# Side-chain swaps in an antibody Fv against a bacterial NIPSNAP family protein

The Fv covers a mostly helical surface of a bacterial NIPSNAP family protein, along with a short stretch of strand and nearby loops. Many of the side chains there are polar or charged.

Target: MITCVIEYDIDPFQIQEFTRYAQAWPTIIERCGGDLTGYYVPHEGATTHGLALINFPSLAAYEQYRQALRQDPDAQKNIEFSRQTRCIRKECRSFLRRV

Starting Fv: VH: DVQLQESGPSLVKPSQTLSLTCSVTGDSISRGLWSWIRKFPGNRLEYMGYVIMGGRTRYNPSLKSRISITRDTSKNQYYLDLNSVTTEDTATYYCANDGSIYWGQGTLVTVSA VL: DIVLTQSPATLSVTPGNSVSLSCRASQSIYTTLHWYQQKSHESPRLLIKYADELLSGIPSRFRGRGRGTRFRLSINSVETEDFGMYFCQQTAQRILTFGGGTKLEIK

Co-folded model of the target and the binder:
């Protein structure tokens, strides 16, 4: 079991757009095979940091998930929305194992 | 073209388990999100829950532990079990795919003595 | 839970006239709001995704608007085939919820 940790640096003038982006993902991620723990937007403290946690049984499952996202029209529209609004300044993706 | 079809009894007695089958053609249920939705008399819709890859499920909290959604990928079918039914569970039950683009025709289940 | 309140409950219209249906969310869902039509003896049909994105094959007389907590579905020049139930749905939170519906009927 591994966790894909996505850390976002969010444009502070586009927090609402990032929230729309995040709110569209839950059912899309699940139908494409990701086990979403949650999407998180800034509340207090760091004002431009976002986080998503998605679990997979293996990296092979993650690869299948990525392919499913490429074929999912709603996923592609949501990605395009993020590109058009530029709400995400930087995205870092890590794969961690629970101990 | 994805097609979904509900099947099961149209009459269930109170306190029994309501059991329905959704048969899917045109796509594999091994992937995606496969849901049950019901429409009460008076036209209110309730999203009951869904099953996804690996057999994982998410249920409407209002149904608590009464609901179970399962699947058989070899038959390309998924199932609804609703325990301890009352007359308030009388509704038309629909199965639907992810994004609710394709729906079954619906099956009326009446809960009556 | 996010509660969606639709109004009016029933809307009577003469074909050719235009109508507007309302959906209000109990908390902000930005634009994660979808519209369904259900005609008599038919299953629901998705019309609009994400407040304003019309699905392929849906007539252009349908238009969605809104963000946050207030959303509207407009139908310009209602046709006889448009009569039936209309539901809004949110997907901002799991579990998903529907509004109570608006019945569009012939005047």

Numbering is sequential along each chain. Binder residues carry VH or VL, and unprefixed residues belong to the target. All structures and outcomes come from computational prediction, not experiment. Each trial is compared with the current lead, initially the starting Fv.

## VL K49F/T91L

Framework residue VL K49 forms a salt bridge with D74 near K77, and VL T91 grazes Q23. The predicted interaction suffers severely, and the variant has no reliable placement. Losing the charge pair may contribute, but the swaps cannot be separated.

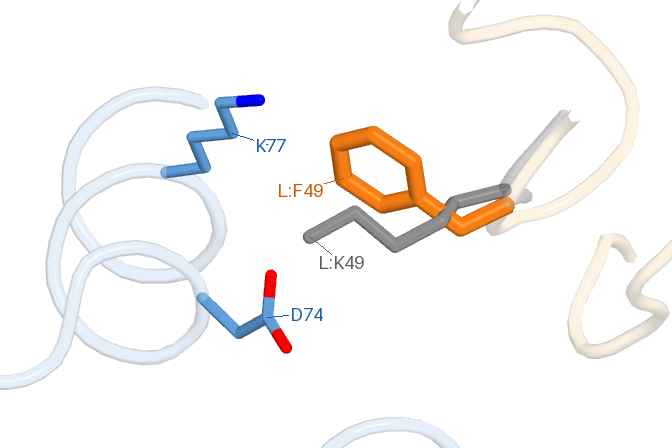
VL K49F overlaid on the earlier pose near D74 and K77, with the old side chain gray, the new one orange and target residues blue. Dashes in these pictures mark polar contacts in a single prediction; the text follows the consensus of the predictions, so the two can differ.

## VH L33Q/VL R94M

VH L33 rests against R31, while VL R94 lies across P26, E30 and L36 and pairs with the E30 carboxylate. The variant shows a large predicted affinity loss, and its pose is uncertain. Making a nonpolar contact polar and removing a positive charge could each be costly.

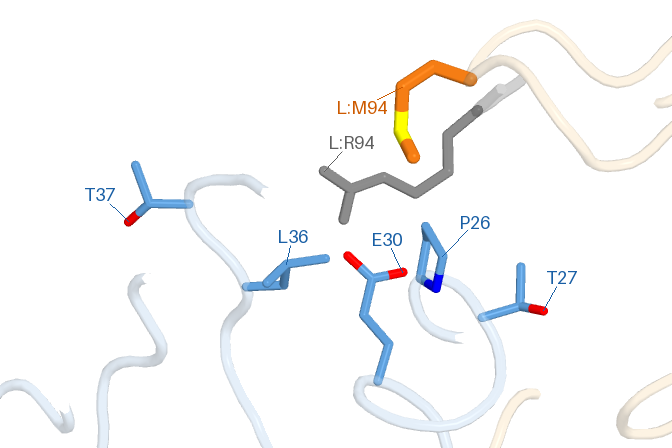
VL R94M overlaid on the earlier pose near P26, E30 and L36.

## VH R31P/L33Y

VH R31 skims the target's R31 and A68, and VH L33 leans on the target's R31. Predicted binding is much lower, with no dependable pose. Proline may distort CDR-H1, or tyrosine may crowd it.

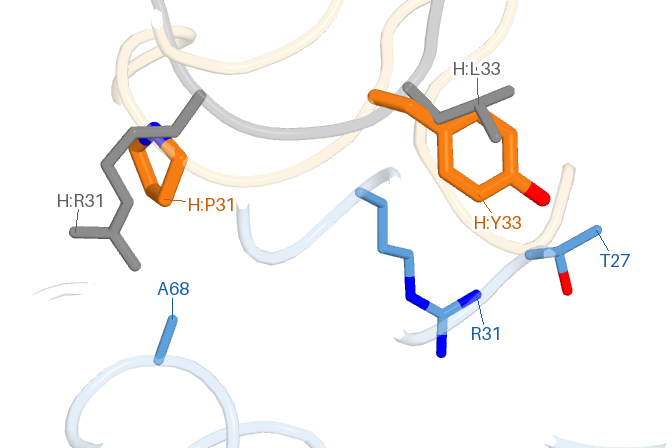
VH R31P/L33Y with target T27, R31 and A68.

## VH Y50E/VL Y30W

VH Y50 touches and hydrogen-bonds to E30, and VL Y30 lies against Q16 and R20. The modelled interaction suffers badly, and the Fv cannot be placed with confidence. A glutamate facing E30 would plausibly be repelled, although the bulkier tryptophan may share the blame.

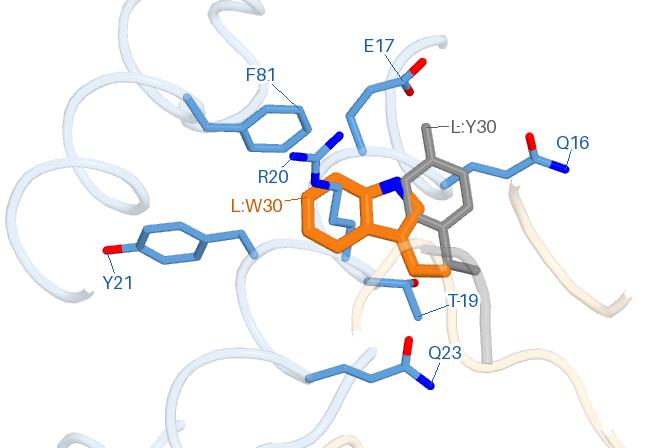
VL Y30W overlaid on the earlier pose near Q16, R20 and Q23.

## VH G32W

VH G32 makes a backbone-to-backbone hydrogen bond with R31. This swap gives a predicted affinity loss and an unreliable pose. So close an approach probably leaves little room for an indole ring.

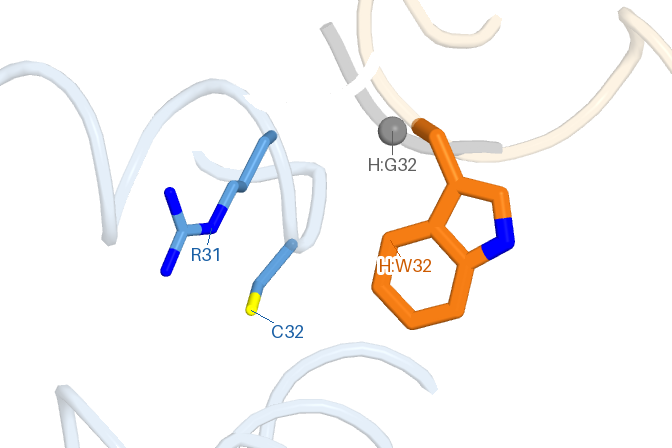
VH G32W with target R31 and C32.

## VH S100P/VL T32V

VH S100 has no consistent target contact, and VL T32 touches Q23. Predicted binding is higher, and the variant becomes the current lead.

VL V32 reaches A24 as well as Q23, while VH P100 stays off the target. VL Y50 gains contact with D74, VL Y30 leaves Q16, and VH D98 rests less closely on R31. A methyl in place of a hydroxyl may suit nonpolar A24, or proline may stiffen CDR-H3.

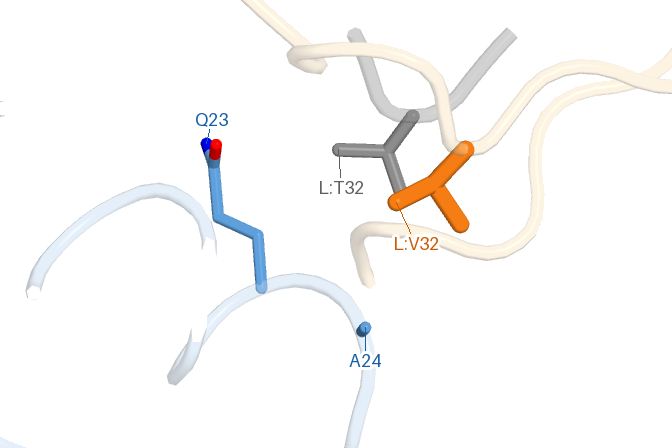
VL T32V with Q23 and A24.

## VL V32S/A92W

VL V32 covers Q23 and A24, and VL A92 also meets Q23. The predicted interaction suffers greatly, leaving no trustworthy pose. Serine may give up nonpolar contact, and tryptophan may not fit where alanine sat.

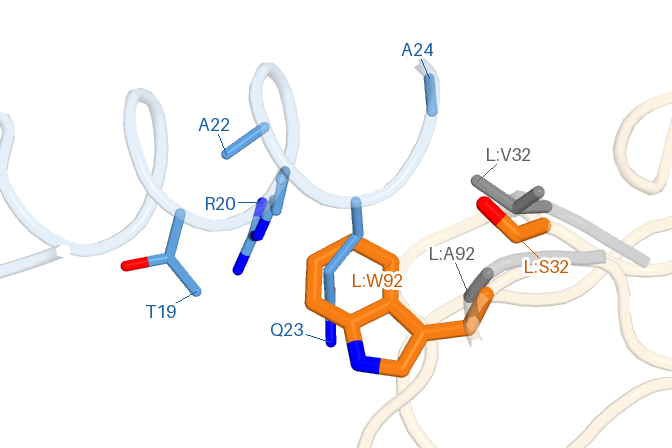
VL V32S/A92W overlaid on the earlier pose near R20, Q23 and A24.

## VH L33F/VL K49L

VH L33 now touches T27 and R31, while VL K49 pairs with D74 and lies near R31. The result is a large predicted affinity loss with no settled placement. Removing the lysine again accompanies a setback, though the new ring could also be responsible.

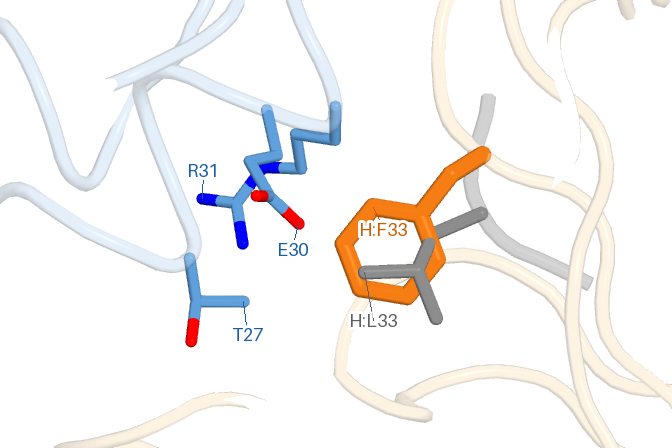
VH L33F with target T27, E30 and R31.

## VH I52A/VL E53D

VH I52 rests on E30, and VL E53 forms a salt bridge with K77 close to D74. Predicted binding is steady, so the current lead stays.

VH A52 only brushes E30, but VL D53 keeps the K77 bridge. VH L33 trades T27 for E30, and VH R56 gains a hydrogen bond to the G34 backbone. At VL 53, charge seems to matter more than length.

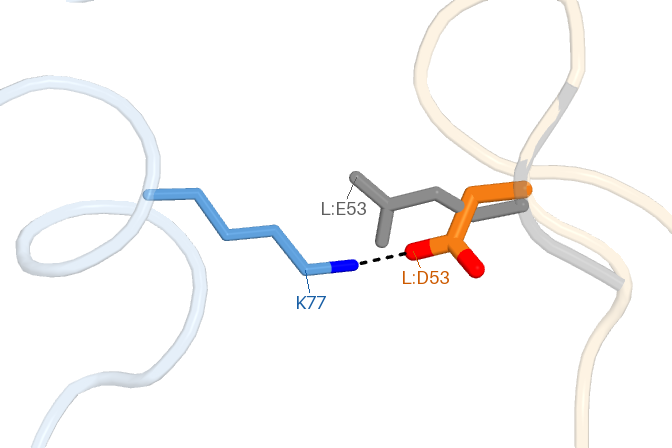
VL E53D with K77.

## VH G32Q/VL I29S

In the current lead, VH G32 lightly touches R31 and VL I29 lightly touches Q23. The predicted interaction suffers.

Both replacements keep these faint contacts, but VH L33 leaves T27 and VH D98 loses its salt bridge with R31. As with tryptophan, a side chain at VH 32 may disturb the fit around R31, although the serine's effect is unknown.

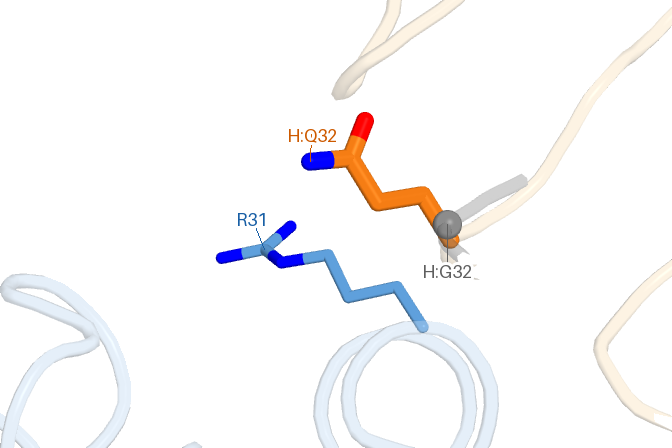
VH G32Q with target R31.

## VL Y30H

VL Y30 lies against R20. The swap yields a predicted affinity gain and is carried forward.

VL H30 keeps the R20 contact, adds T19, and hydrogen-bonds to Q16 and Q23. The smaller ring probably puts its polar atoms within reach of these glutamines.

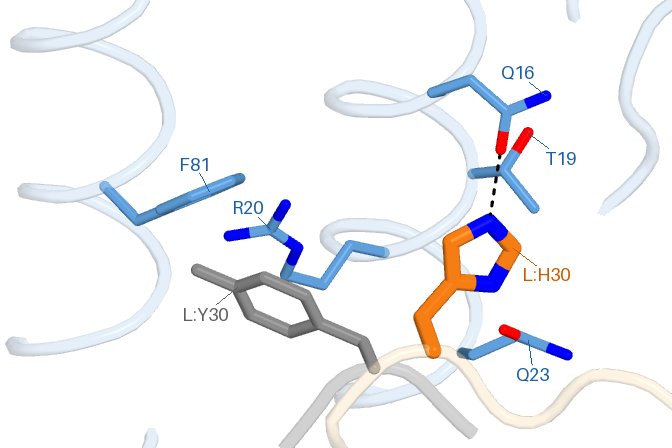
VL Y30H with Q16, T19, R20 and Q23.

## VL H30S/T91V

VL H30 engages Q16, T19, R20 and Q23, while VL T91 grazes Q23 and T27. Predicted binding is higher, and both swaps join the current lead.

VL S30 retains the R20 contact and a hydrogen bond to Q23, and VL V91 just reaches Q23. Contacts fade between VH Y50 and E30, VL R94 and L36, and VL L96 and T27. These changes do not explain the gain.

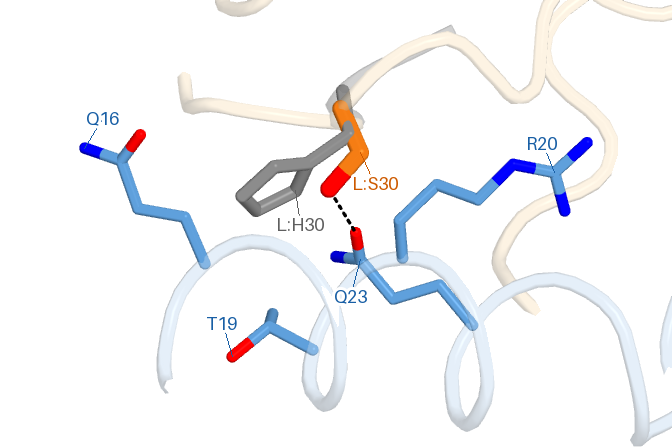
VL H30S with Q16, T19, R20 and Q23.

## VH G54Y/VL R94K

VH G54 makes no lasting contact. VL R94 touches P26, forms a salt bridge with E30 and hydrogen-bonds to the L36 backbone. The predicted interaction benefits, making this the current lead.

VH Y54 settles against P57. VL K94 still touches E30 and bonds to L36, but gives up P26 and the salt bridge. VL L96 regains T27, while VH R56 loses its bridge to D35. Aromatic rings pair well with proline, so the added surface may outweigh the losses, though neither swap is tested alone.

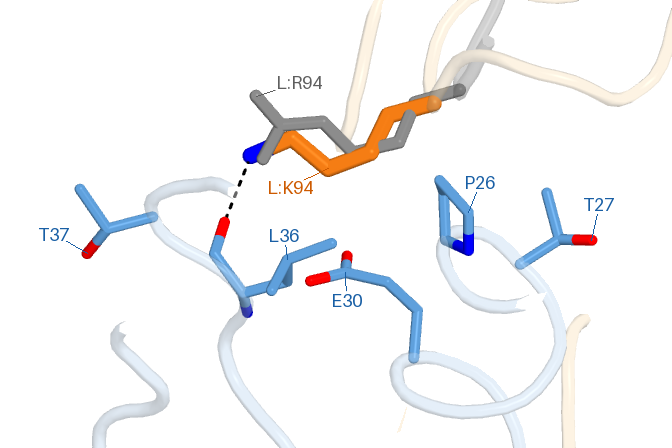
VL R94K with P26, E30 and L36.

## VH I52T

VH I52 makes a nonpolar contact with E30. The swap gives predicted affinity parity and is not kept.

VH T52 hydrogen-bonds to the E30 backbone, and VL Y50 picks up contact with D74. Together with the alanine result, this suggests a tolerant position.

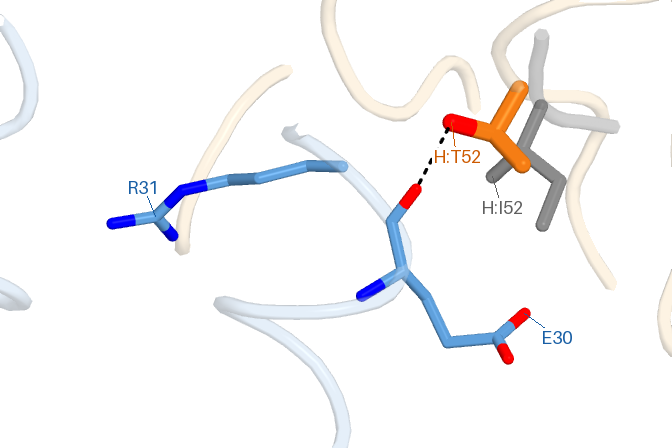
VH I52T with target E30 and R31.

## VH Y54M/VL A92Y

VH Y54 sits against P57, and VL A92 against Q23. Predicted binding is far lower.

The pose shifts, leaving VH M54 grazing Q64 and VL Y92 without a stable contact. VH Y50 gains E30 and VH M53 gains C32 and Q64, but VH L33 loses T27, VL S28 loses its bond to Q23, and VL S30 leaves R20. Crowding at VL 92 would fit the tryptophan result too, though losing P57 may also count.

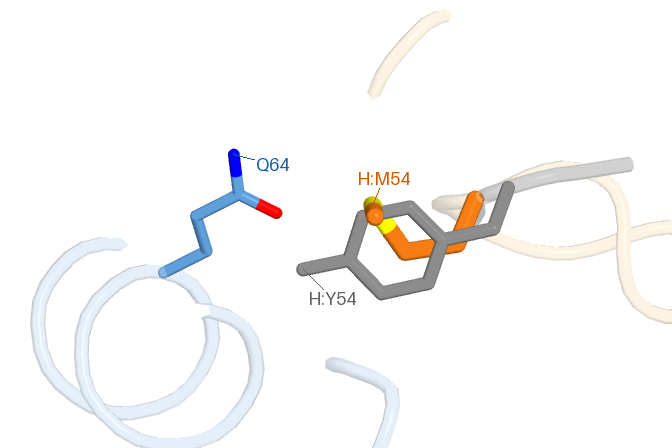
VH Y54M near Q64, with the old binder overlaid on the new pose.

## VL K94R/L96E

VL K94 meets E30 and the L36 backbone, and VL L96 rests on T27. The predicted interaction is essentially unaffected, and the current lead stands.

VL R94 recovers P26 and the E30 salt bridge, while VL E96 touches and hydrogen-bonds to T27. The D35 bridge passes from VH R58 to VH R56, and VL S30 loses a backbone bond to Q23. The new polar bonds may only repay the cost of burying charge.

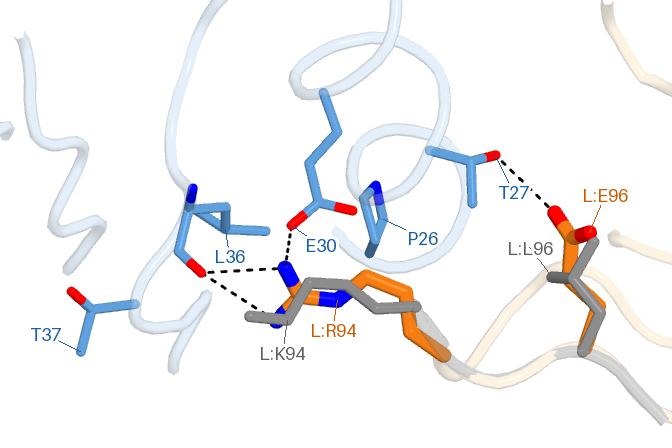
VL K94R/L96E with P26, T27, E30 and L36.

## VH L33F/VL Y50L

VH L33 touches T27 and R31, and VL Y50 skims R20, A24, I28 and D74. The variant shows a large predicted affinity loss.

VH F33 keeps both contacts, whereas VL L50 has no steady partner. VH Y54 gains A61 and Q64, and VL K94 moves against L36. The tyrosine's light contacts may matter collectively, but phenylalanine also appears in an earlier setback, so the cause remains open.

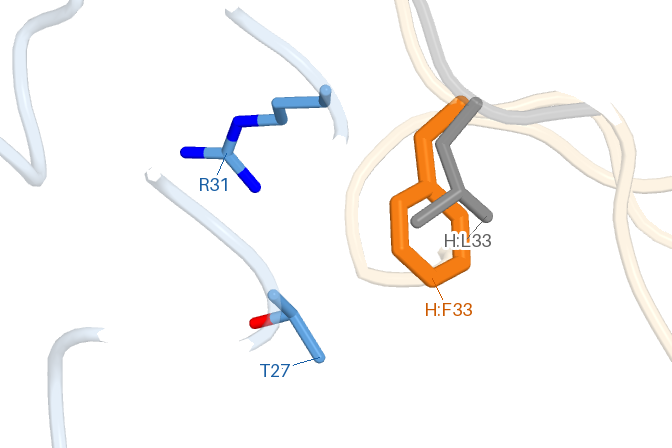
VH L33F with target T27 and R31.

## What the predictions favor

The best design carries VH G54Y/S100P and VL Y30S/T32V/T91V/R94K. Its interface is confidently modelled, and its predicted binding is far better than that of the starting Fv.

Final Fv: VH: DVQLQESGPSLVKPSQTLSLTCSVTGDSISRGLWSWIRKFPGNRLEYMGYVIMYGRTRYNPSLKSRISITRDTSKNQYYLDLNSVTTEDTATYYCANDGPIYWGQGTLVTVSA VL: DIVLTQSPATLSVTPGNSVSLSCRASQSISTVLHWYQQKSHESPRLLIKYADELLSGIPSRFRGRGRGTRFRLSINSVETEDFGMYFCQQVAQKILTFGGGTKLEIK

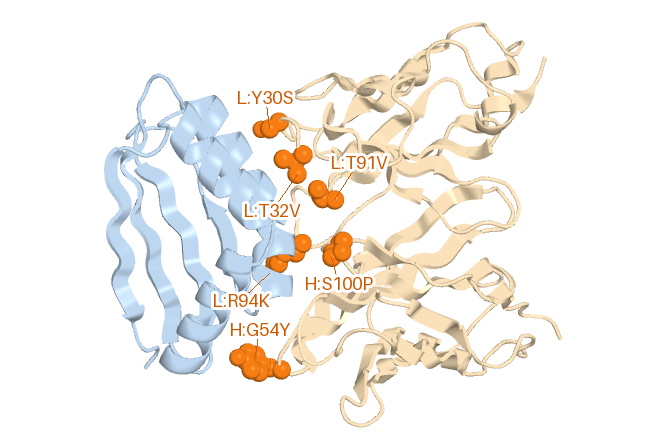
The final complex, with the target pale blue, the binder pale orange and side chains that differ from the start as orange spheres.

Along the helix from R20 to R31, the predictions favor compact side chains. These are serine or histidine at VL 30 to hydrogen-bond with Q23, valine at VL 32 over A24, alanine at VL 92, glycine at VH 32 and leucine at VH 33. At the edge, tyrosine at VH 54 adds contact with P57.

The favored designs also match the target's charges: VH R58 with E30 and D35, lysine or arginine at VL 94 beside E30, VH D98 with R31, VL K49 with D74, and an acid at VL 53 with K77. VH 52 and VL 96 appear more permissive.

The predictions argue against bulk at VH 32. Less certainly, because these swaps came in pairs, they argue against aromatics at VH 33 or VL 92, an acid facing E30, uncharged residues at VL 49 or VL 94, and losing VL Y50.